The surface covered by this binder was a broad, mostly helical face of a sigma-70 family RNA polymerase sigma factor from Planctomycetia, where nonpolar side chains lay among arginines and acidic residues. Sigma factors direct bacterial RNA polymerase to promoters.

The target sequence, possibly one domain of the protein, was: MLNHQQQVDFSELWADAQPAVTAHVRAIIRDADAARDIVQNVAVVLLRKFDLWDPDRGFLPWALGFAKFEILAHWRDAERRRVVLDGELLDSITEMWPAATAEIEVERAALQDCLQKLPPHARELVHLRYYEDLPMPEVAERVGSSPGAVRVALLRIRRQLLSCVNRCLETLRGET

The starting design, an 80-residue minibinder, was: MKSKQELIHVIASIFGGPENAEELLEEHGITYEEVVEAAGGNKELADHKLEVIDNDSDPIIRFYVFRFLKYMVELKRKKR

Here is the predicted structure of the unmutated complex.
């Protein structure tokens, strides 16, 4: 039985890992509802076994190991769907997912820096459209503009952010 | 500042955009043949990944699946 601190630690680790685990399962399992059920089962198993987790081994690789077993169990059932991977392909996908997820984290950090460089008006548009998730007409109303003008401005900002992030990544990686 | 999940959602929305998988592949110079190769020659798996990128309601899921696909294509290119 997990104590309170272990339950808090698990909740934080799972919140961090869950998007990557969910995407991994979703990329393999055709039925979206089945994929959701698999991820829920993974969470239950991880919680039950959390005191067995070796912190030196990384939580995401450990969680993906259980996702592999749940995927295999799902494939044994049945009649349809056999997007069946051989075991070596599933192992390869499972092993590579943590490294790909780490690249996403580097991009997130670069985006955070690039967002700070935007002028205040551009930051406001990004905040309204992407953080508050307001539809384009509502963003336009809030800033006293038209939806068309906001769309053009956001496309320009997107290009500026993409360019900024790519420059940051090239600098961190030493690429040209 | 926003939580880690909110920032991942923002990056997924900005850089994944509302474009379909074909437009993302073109933007990044990835051919369909490379997607199949990254899926171990499994065309059905490759097509499913592209369907997820096109159609999953969660932009975070679409973004992760695309970025993993791109990562695998780039690894295969380096092995040349």
């Amino acid at each position: 039985m997990l104590n309170h601190q272990q339950q808090v630690d698990f909740s934080e680790l799972w919140a961090d890992a869950q998007p990557a685990v969910t995407a991994h399962v979703r990329a393999i399992i055709r039925d979206a509802d089945a994929a959701r059920d698999i991820v829920q089962n993974v969470a239950v198993v991880l919680l039950r076994k959390f005191d067995l987790w070796d912190p030196d081994r990384g939580f995401l690789p450990w969680a993906l190991g259980f996702a592999k077993f749940e995927i295999l169990a799902h494939w044994r059932d049945a009649e349809r769907r056999r997007v069946v991977l051989d075991g070596e392909l599933l192992d390869s996908i499972t092993e590579m997912w943590p490294a790909a997820t780490a690249e996403i984290e580097v991009e997130r950090a670069a985006l955070q820096d690039c967002l700070q460089k935007l002028p205040p008006h551009a930051r406001e548009l990004v905040h309204l459209r992407y953080y508050e998730d307001l539809p384009m007409p509502e963003v336009a109303e809030r800033v006293g503009s038209s939806p068309g003008a906001v769309r053009v401005a956001l496309l320009r900002i997107r290009r500026q952010l993409l360019s900024c992030v790519n420059r940051c990544l090239e600098t961190l990686r030493g690429e040209t | 500042m926003k939580s880690k999940q909110e920032l991942i959602h923002v990056i997924a929305s900005i850089f994944g955009g509302p474009e379909n998988a074909e437009e993302l592949l073109e933007e990044h110079g990835i051919t369909y043949e490379e997607v199949v190769e990254a899926a171990g020659g499994n065309k059905e798996l490759a097509d499913h990944k592209l369907e997820v990128i096109d159609n999953d309601s969660d932009p975070i899921i679409r973004f992760y699946v695309f970025r993993f696909l791109k990562y695998m294509v780039e690894l295969k290119r380096k092995k040349r």

All the structures and outcomes here were predicted by a model, and none was measured in an experiment. Each candidate was built on the working design, the best up to that point, and compared with it.

The first candidate combined M1S, V52F and R67I, and was far less likely to bind, by the model. The binder's Met1 had made no steady contact, but Val52 had rested against the target's Arg26, and Arg67 had lain along Ile104 while forming a salt bridge with Glu107. Isoleucine cannot supply that charge, which may have mattered. The model could not place this candidate reliably, however, so its contacts were unknown.

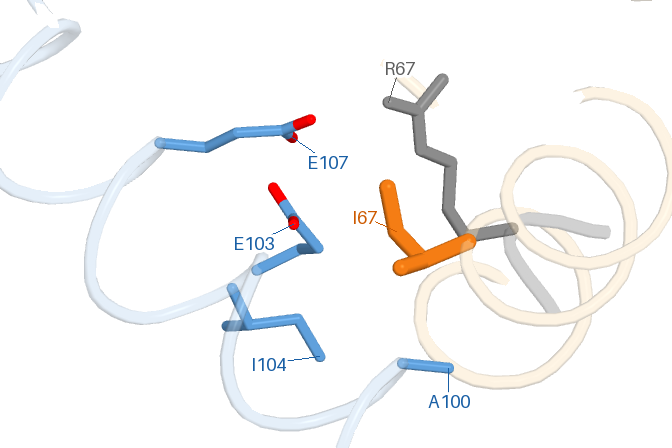
R67I beside target Ala100, Glu103, Ile104 and Glu107, with the old side chain gray, the new one orange and the target's residues blue. These views use one predicted model apiece and draw its polar contacts as dashes; only those that persist from model to model count as bonds in the text.

E44R, R67I and M72K together were predicted to weaken binding greatly, and again the binding geometry was uncertain. The binder's Glu44 had only grazed the target's Arg82 and Val83, whereas Met72 had nestled against Met96. Putting a charged lysine at that nonpolar contact was one plausible cost. Giving up the Arg67 salt bridge was another, though R67I was never tested alone.

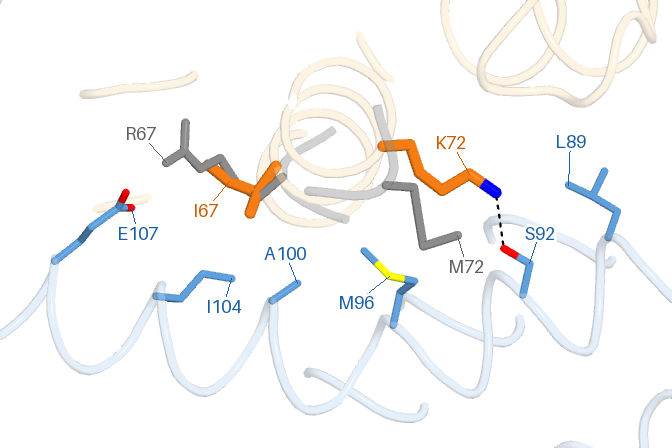
R67I and M72K with target Leu89, Ser92, Met96, Ala100, Ile104 and Glu107.

The pair I11V and V65I was predicted to be neutral. In binder helix 1, the shorter Val11 still met the target's Arg108 and Leu111; in helix 5, the longer Ile65 still met Ala23 and Ala27. Both sites seemed to tolerate a small change in nonpolar bulk, although binder Leu75 lost touch with target Met96. The starting design remained the working design.

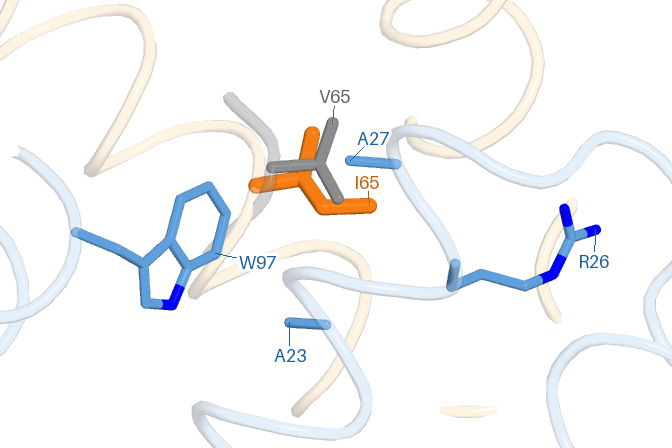
V65I among target Ala23, Arg26, Ala27 and Trp97.

With I11Q and P59K, the candidate was predicted to bind far better. Like the isoleucine before it, Gln11 lay against the target's Arg108 and Leu111, but it added hydrogen bonds to Glu107, Arg108 and the backbone of Ile104. An amide can both donate and accept hydrogen bonds, which probably suited these mixed surroundings. Lys59 brushed target Asp133, where proline had made no steady contact, and binder His9 gained a hydrogen bond to that aspartate. The credit belonged to the pair, and both replacements entered the working design.

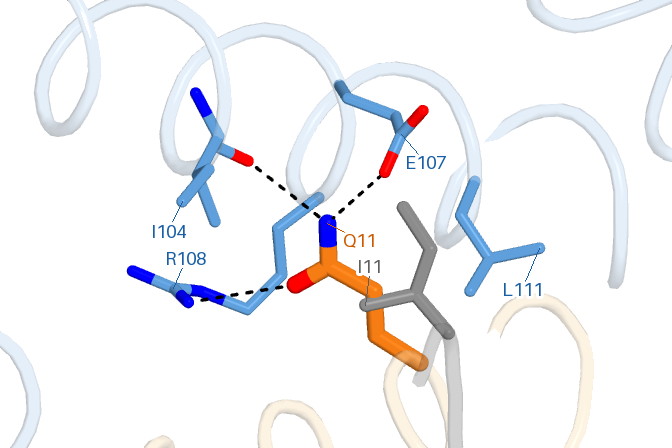
I11Q with target Ile104, Glu107, Arg108 and Leu111.

Next came I61R and F63L, which gave a poorer predicted binder. The binder's Ile61 had touched the target's Thr22, Ala23 and Arg26. Arginine lost the Ala23 contact and brought its positive charge close to Arg26, suggesting repulsion. Leu63, like the phenylalanine it replaced, only skimmed target Ile104 and Glu107. Neither replacement was kept.

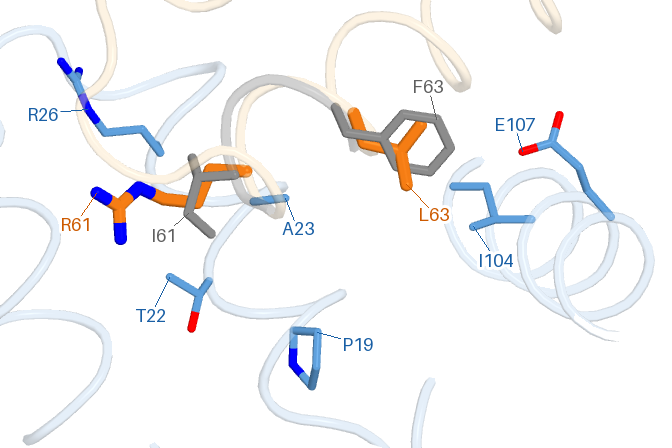
I61R and F63L near target Pro19, Thr22, Ala23, Arg26, Ile104 and Glu107.

Combining I8Y with the reversion Q11I was predicted to be deleterious. Binder Tyr8 preserved the contact with the target's Arg108 and added a hydrogen bond to Glu105. Ile11 stayed against target Arg108 and Leu111 but could make none of glutamine's hydrogen bonds. This fitted the idea that those bonds were valuable, although the tyrosine could also have contributed to the decline. Gln11 stayed in the working design.

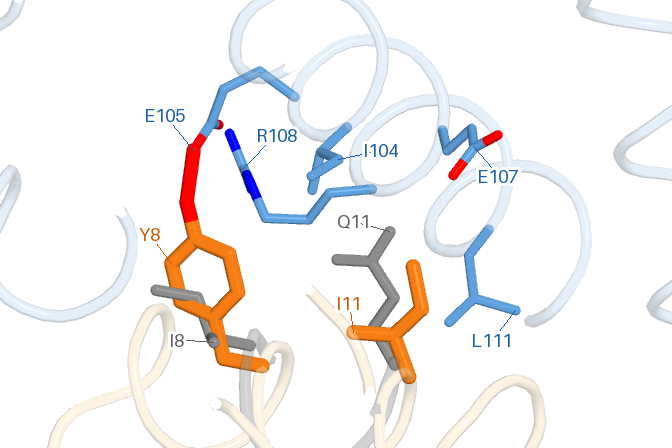
Q11I and I8Y with target Ile104, Glu105, Glu107, Arg108 and Leu111.

A candidate carrying Y64F and F68P was predicted to bind much worse, and the model found no dependable placement for it. Binder Tyr64 had covered the target's Pro19, Ala20, Ala23 and Ile104, with a hydrogen bond to Arg108, while Phe68 had sat among Ile93, Met96, Trp97 and Ala100. These replacements removed the hydroxyl from one position and the ring from the other. Proline also lacks the backbone NH that a helix relies on, so it may have distorted helix 5.

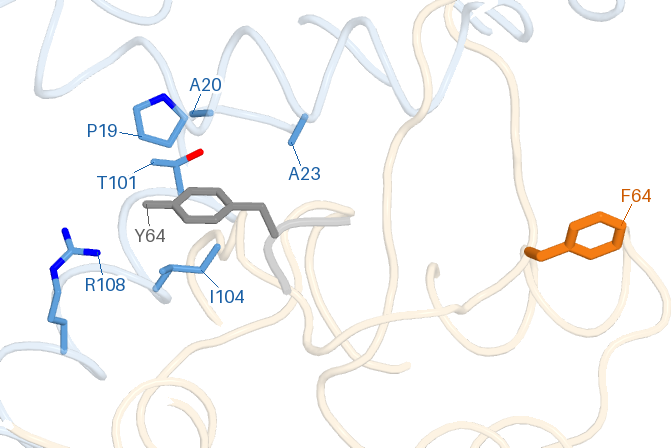
Y64F laid onto the earlier design's pose, with target Pro19, Ala20, Ala23, Thr101, Ile104 and Arg108.

Q5E and I60E made the next candidate a far poorer predicted binder. The binder's Gln5 had just reached the target's Ala15, and Ile60 had just reached Pro19; neither glutamate made a steady contact. Elsewhere, binder Ile14 slipped away from target Leu111 and Leu161. Such modest changes did not account for so large a drop, and the pair was discarded.

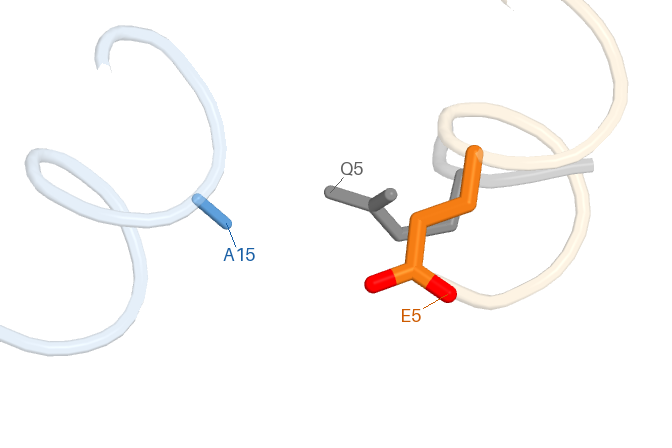
Q5E near target Ala15.

The single replacement K2F was predicted to strengthen binding. In the working design, Lys2 had occupied the binder's N-terminal loop without a steady partner. Phenylalanine settled against the target's Leu115, Arg123, Val126 and His127, probably by covering nonpolar surface that suited a ring better than a flexible, charged side chain. Binder Glu6 also gained a hydrogen bond to His127, and His9 gained one to the backbone of Tyr131, while Ile14 and Phe15 lost contact with target Leu161. Phe2 was carried forward.

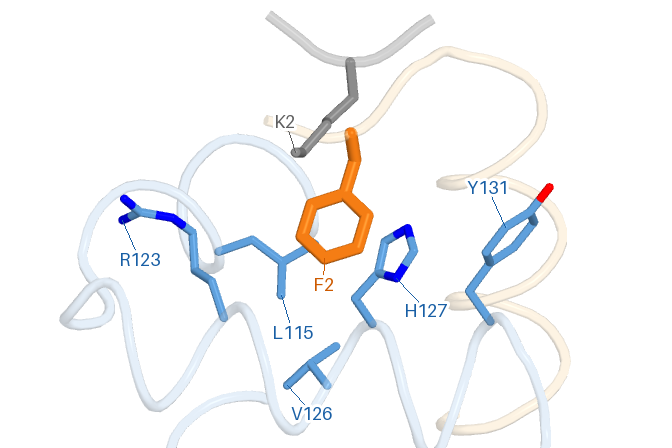
K2F with target Leu115, Arg123, Val126, His127 and Tyr131.

L7Q, also made alone, left the design less likely to bind, by the model. Glutamine touched the same target residues as leucine had, Arg108 and Gln112, but formed no hydrogen bond with either, and binder Glu6 lost its bond to target His127. Unlike at position 11, the amide apparently gave up nonpolar contact without finding polar partners in return. Leu7 was retained.

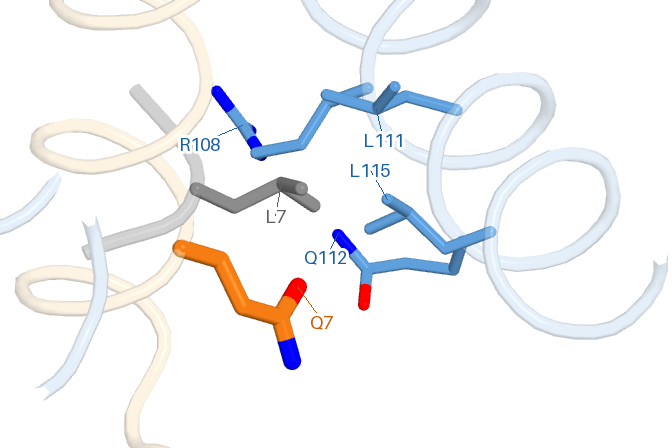
L7Q beside target Arg108, Leu111, Gln112 and Leu115.

The candidate with V10I and V52H was predicted to bind worse. Binder Ile10 kept valine's contacts with the target's Val126, Tyr130 and Tyr131. His52 remained against target Arg26 and even added a hydrogen bond to its backbone. The contacts offered no clear explanation, though either larger side chain may have fitted less comfortably. Both valines stayed.

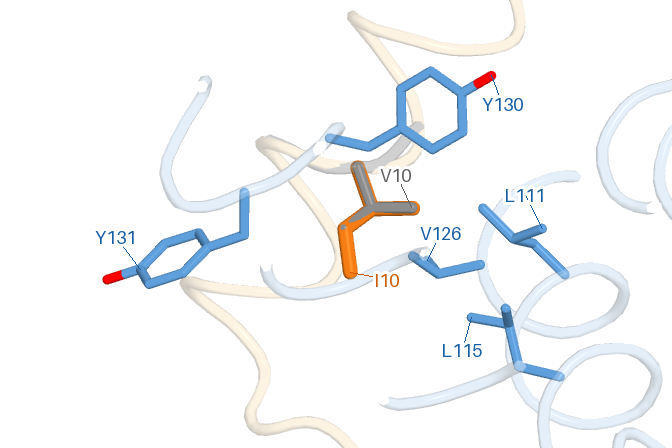
V10I among target Leu111, Leu115, Val126, Tyr130 and Tyr131.

F15Y with I53V left predicted binding essentially unchanged. The binder's Phe15 had touched the target's Glu107, Leu111, Leu162 and Val165, whereas tyrosine kept only Glu107 and Leu162, and its hydroxyl found no partner across the interface. Position 53, in helix 4, made no steady target contact with either side chain. The pair seemed tolerated but was not adopted.

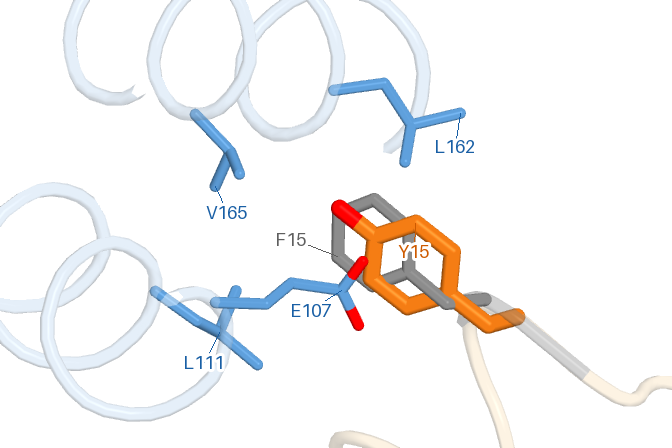
F15Y with target Glu107, Leu111, Leu162 and Val165.

Taken together, A39W, K59Y and Y71S were predicted to weaken binding. In binder helix 3, Trp39 reached the target's Ile93, where alanine had only grazed Leu89. Tyr59, however, reduced what was by then a salt bridge with target Asp133 to a hydrogen bond. Ser71 was too short to cover target Ala99, Ala100 and Glu103 as tyrosine had. Either loss might have outweighed the tryptophan's new contact, and the working design stood.

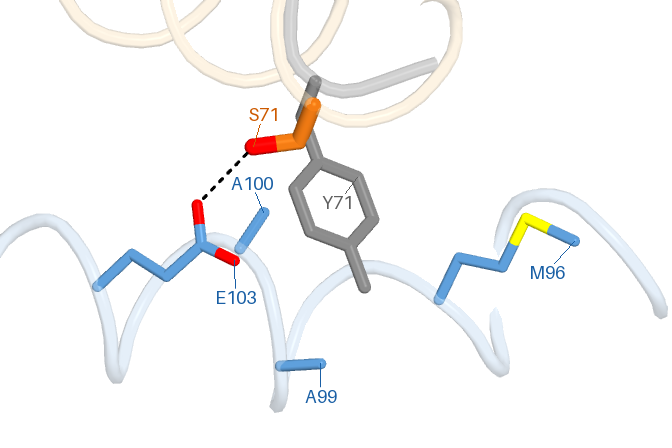
Y71S near target Met96, Ala99, Ala100 and Glu103.

The combination of I14L, K49F and Y71F was predicted to be beneficial. Binder Leu14 kept the contact with the target's Tyr130 and the backbone hydrogen bond to Arg158, while trading contact with Leu162 for Leu111 and Arg158. Phe49 took over from lysine against target Ala27. Phe71 retained tyrosine's partners and added target Met96, and binder Asn42 and Leu45 came to rest on Leu89. A better nonpolar fit was a reasonable inference, though no replacement could be credited individually. All three joined the working design.

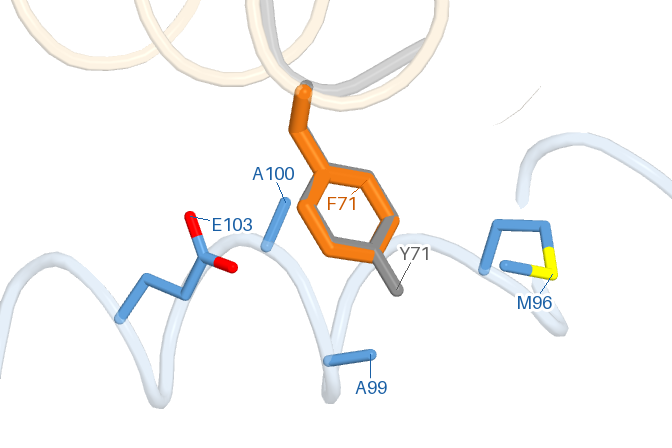
Y71F with target Met96, Ala99, Ala100 and Glu103.

L45R and Y64E produced a poorer predicted binder. In helix 4, Arg45 kept leucine's contact with the target's Leu89 and hydrogen-bonded to the backbone of Ile28, but placed a positive charge near Arg30. Binder Glu64 still touched target Pro19 and Ala23, yet lost tyrosine's contacts with Ala20 and Ile104 and its hydrogen bond to Arg108. Repulsion and reduced nonpolar coverage could each have contributed, and neither replacement was kept.

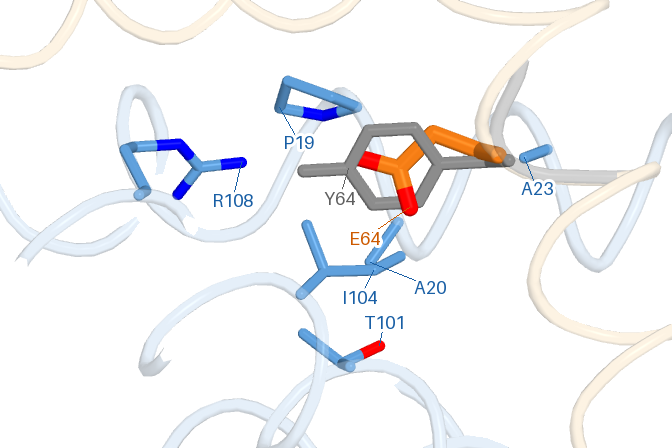
Y64E among target Pro19, Ala20, Ala23, Thr101, Ile104 and Arg108.

The best design overall therefore carried K2F, I11Q, I14L, K49F, P59K and Y71F. It was predicted to bind far better than the starting design, and the model was confident of its interface.

Its sequence was: MFSKQELIHVQASLFGGPENAEELLEEHGITYEEVVEAAGGNKELADHFLEVIDNDSDKIIRFYVFRFLKFMVELKRKKR

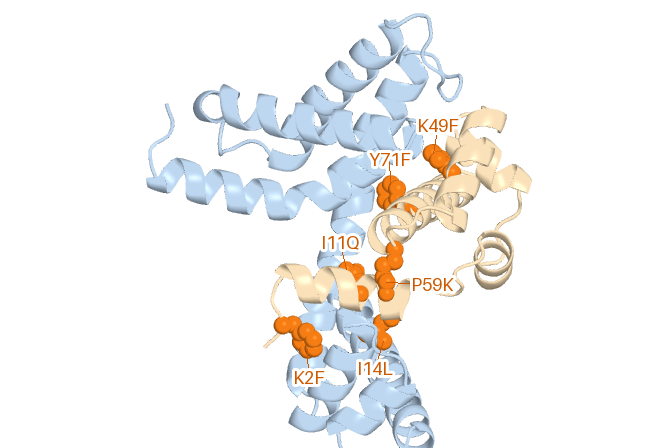
The whole final complex, with the target pale blue, the binder pale orange and the side chains that differ from the start as orange spheres.

So what did this target want? At the binder's N-terminal end, the predictions favored an aromatic ring at position 2 for the target's Leu115 and Val126 patch, and leucine over glutamine at position 7. These were the clearest lessons, because each was tested alone. From combined replacements, they also favored glutamine at 11, where it could hydrogen-bond with target Glu107 and Arg108, supported by nonpolar side chains at 10 and 14 and a ring at 15.

Along helices 4 and 5, the favored design put nonpolar side chains at 45, 49, 52, 61, 65 and 72, and aromatic rings at 64, 68 and 71 over the target's alanines, Met96 and Ile104. Its charges met opposite ones, with binder Lys4, Asp56, Lys59 and Arg67 paired to target Asp16, Arg26, Asp133 and Glu107, respectively, although binder Glu74 remained close to the like-charged Glu103.

The predictions argued against positive charge beside the target's Arg26 or Arg30, proline within helix 5, removing its aromatic rings, and glutamates introduced together at 5 and 60. They favored covering the target's nonpolar patches and placing polar groups where a partner was within reach.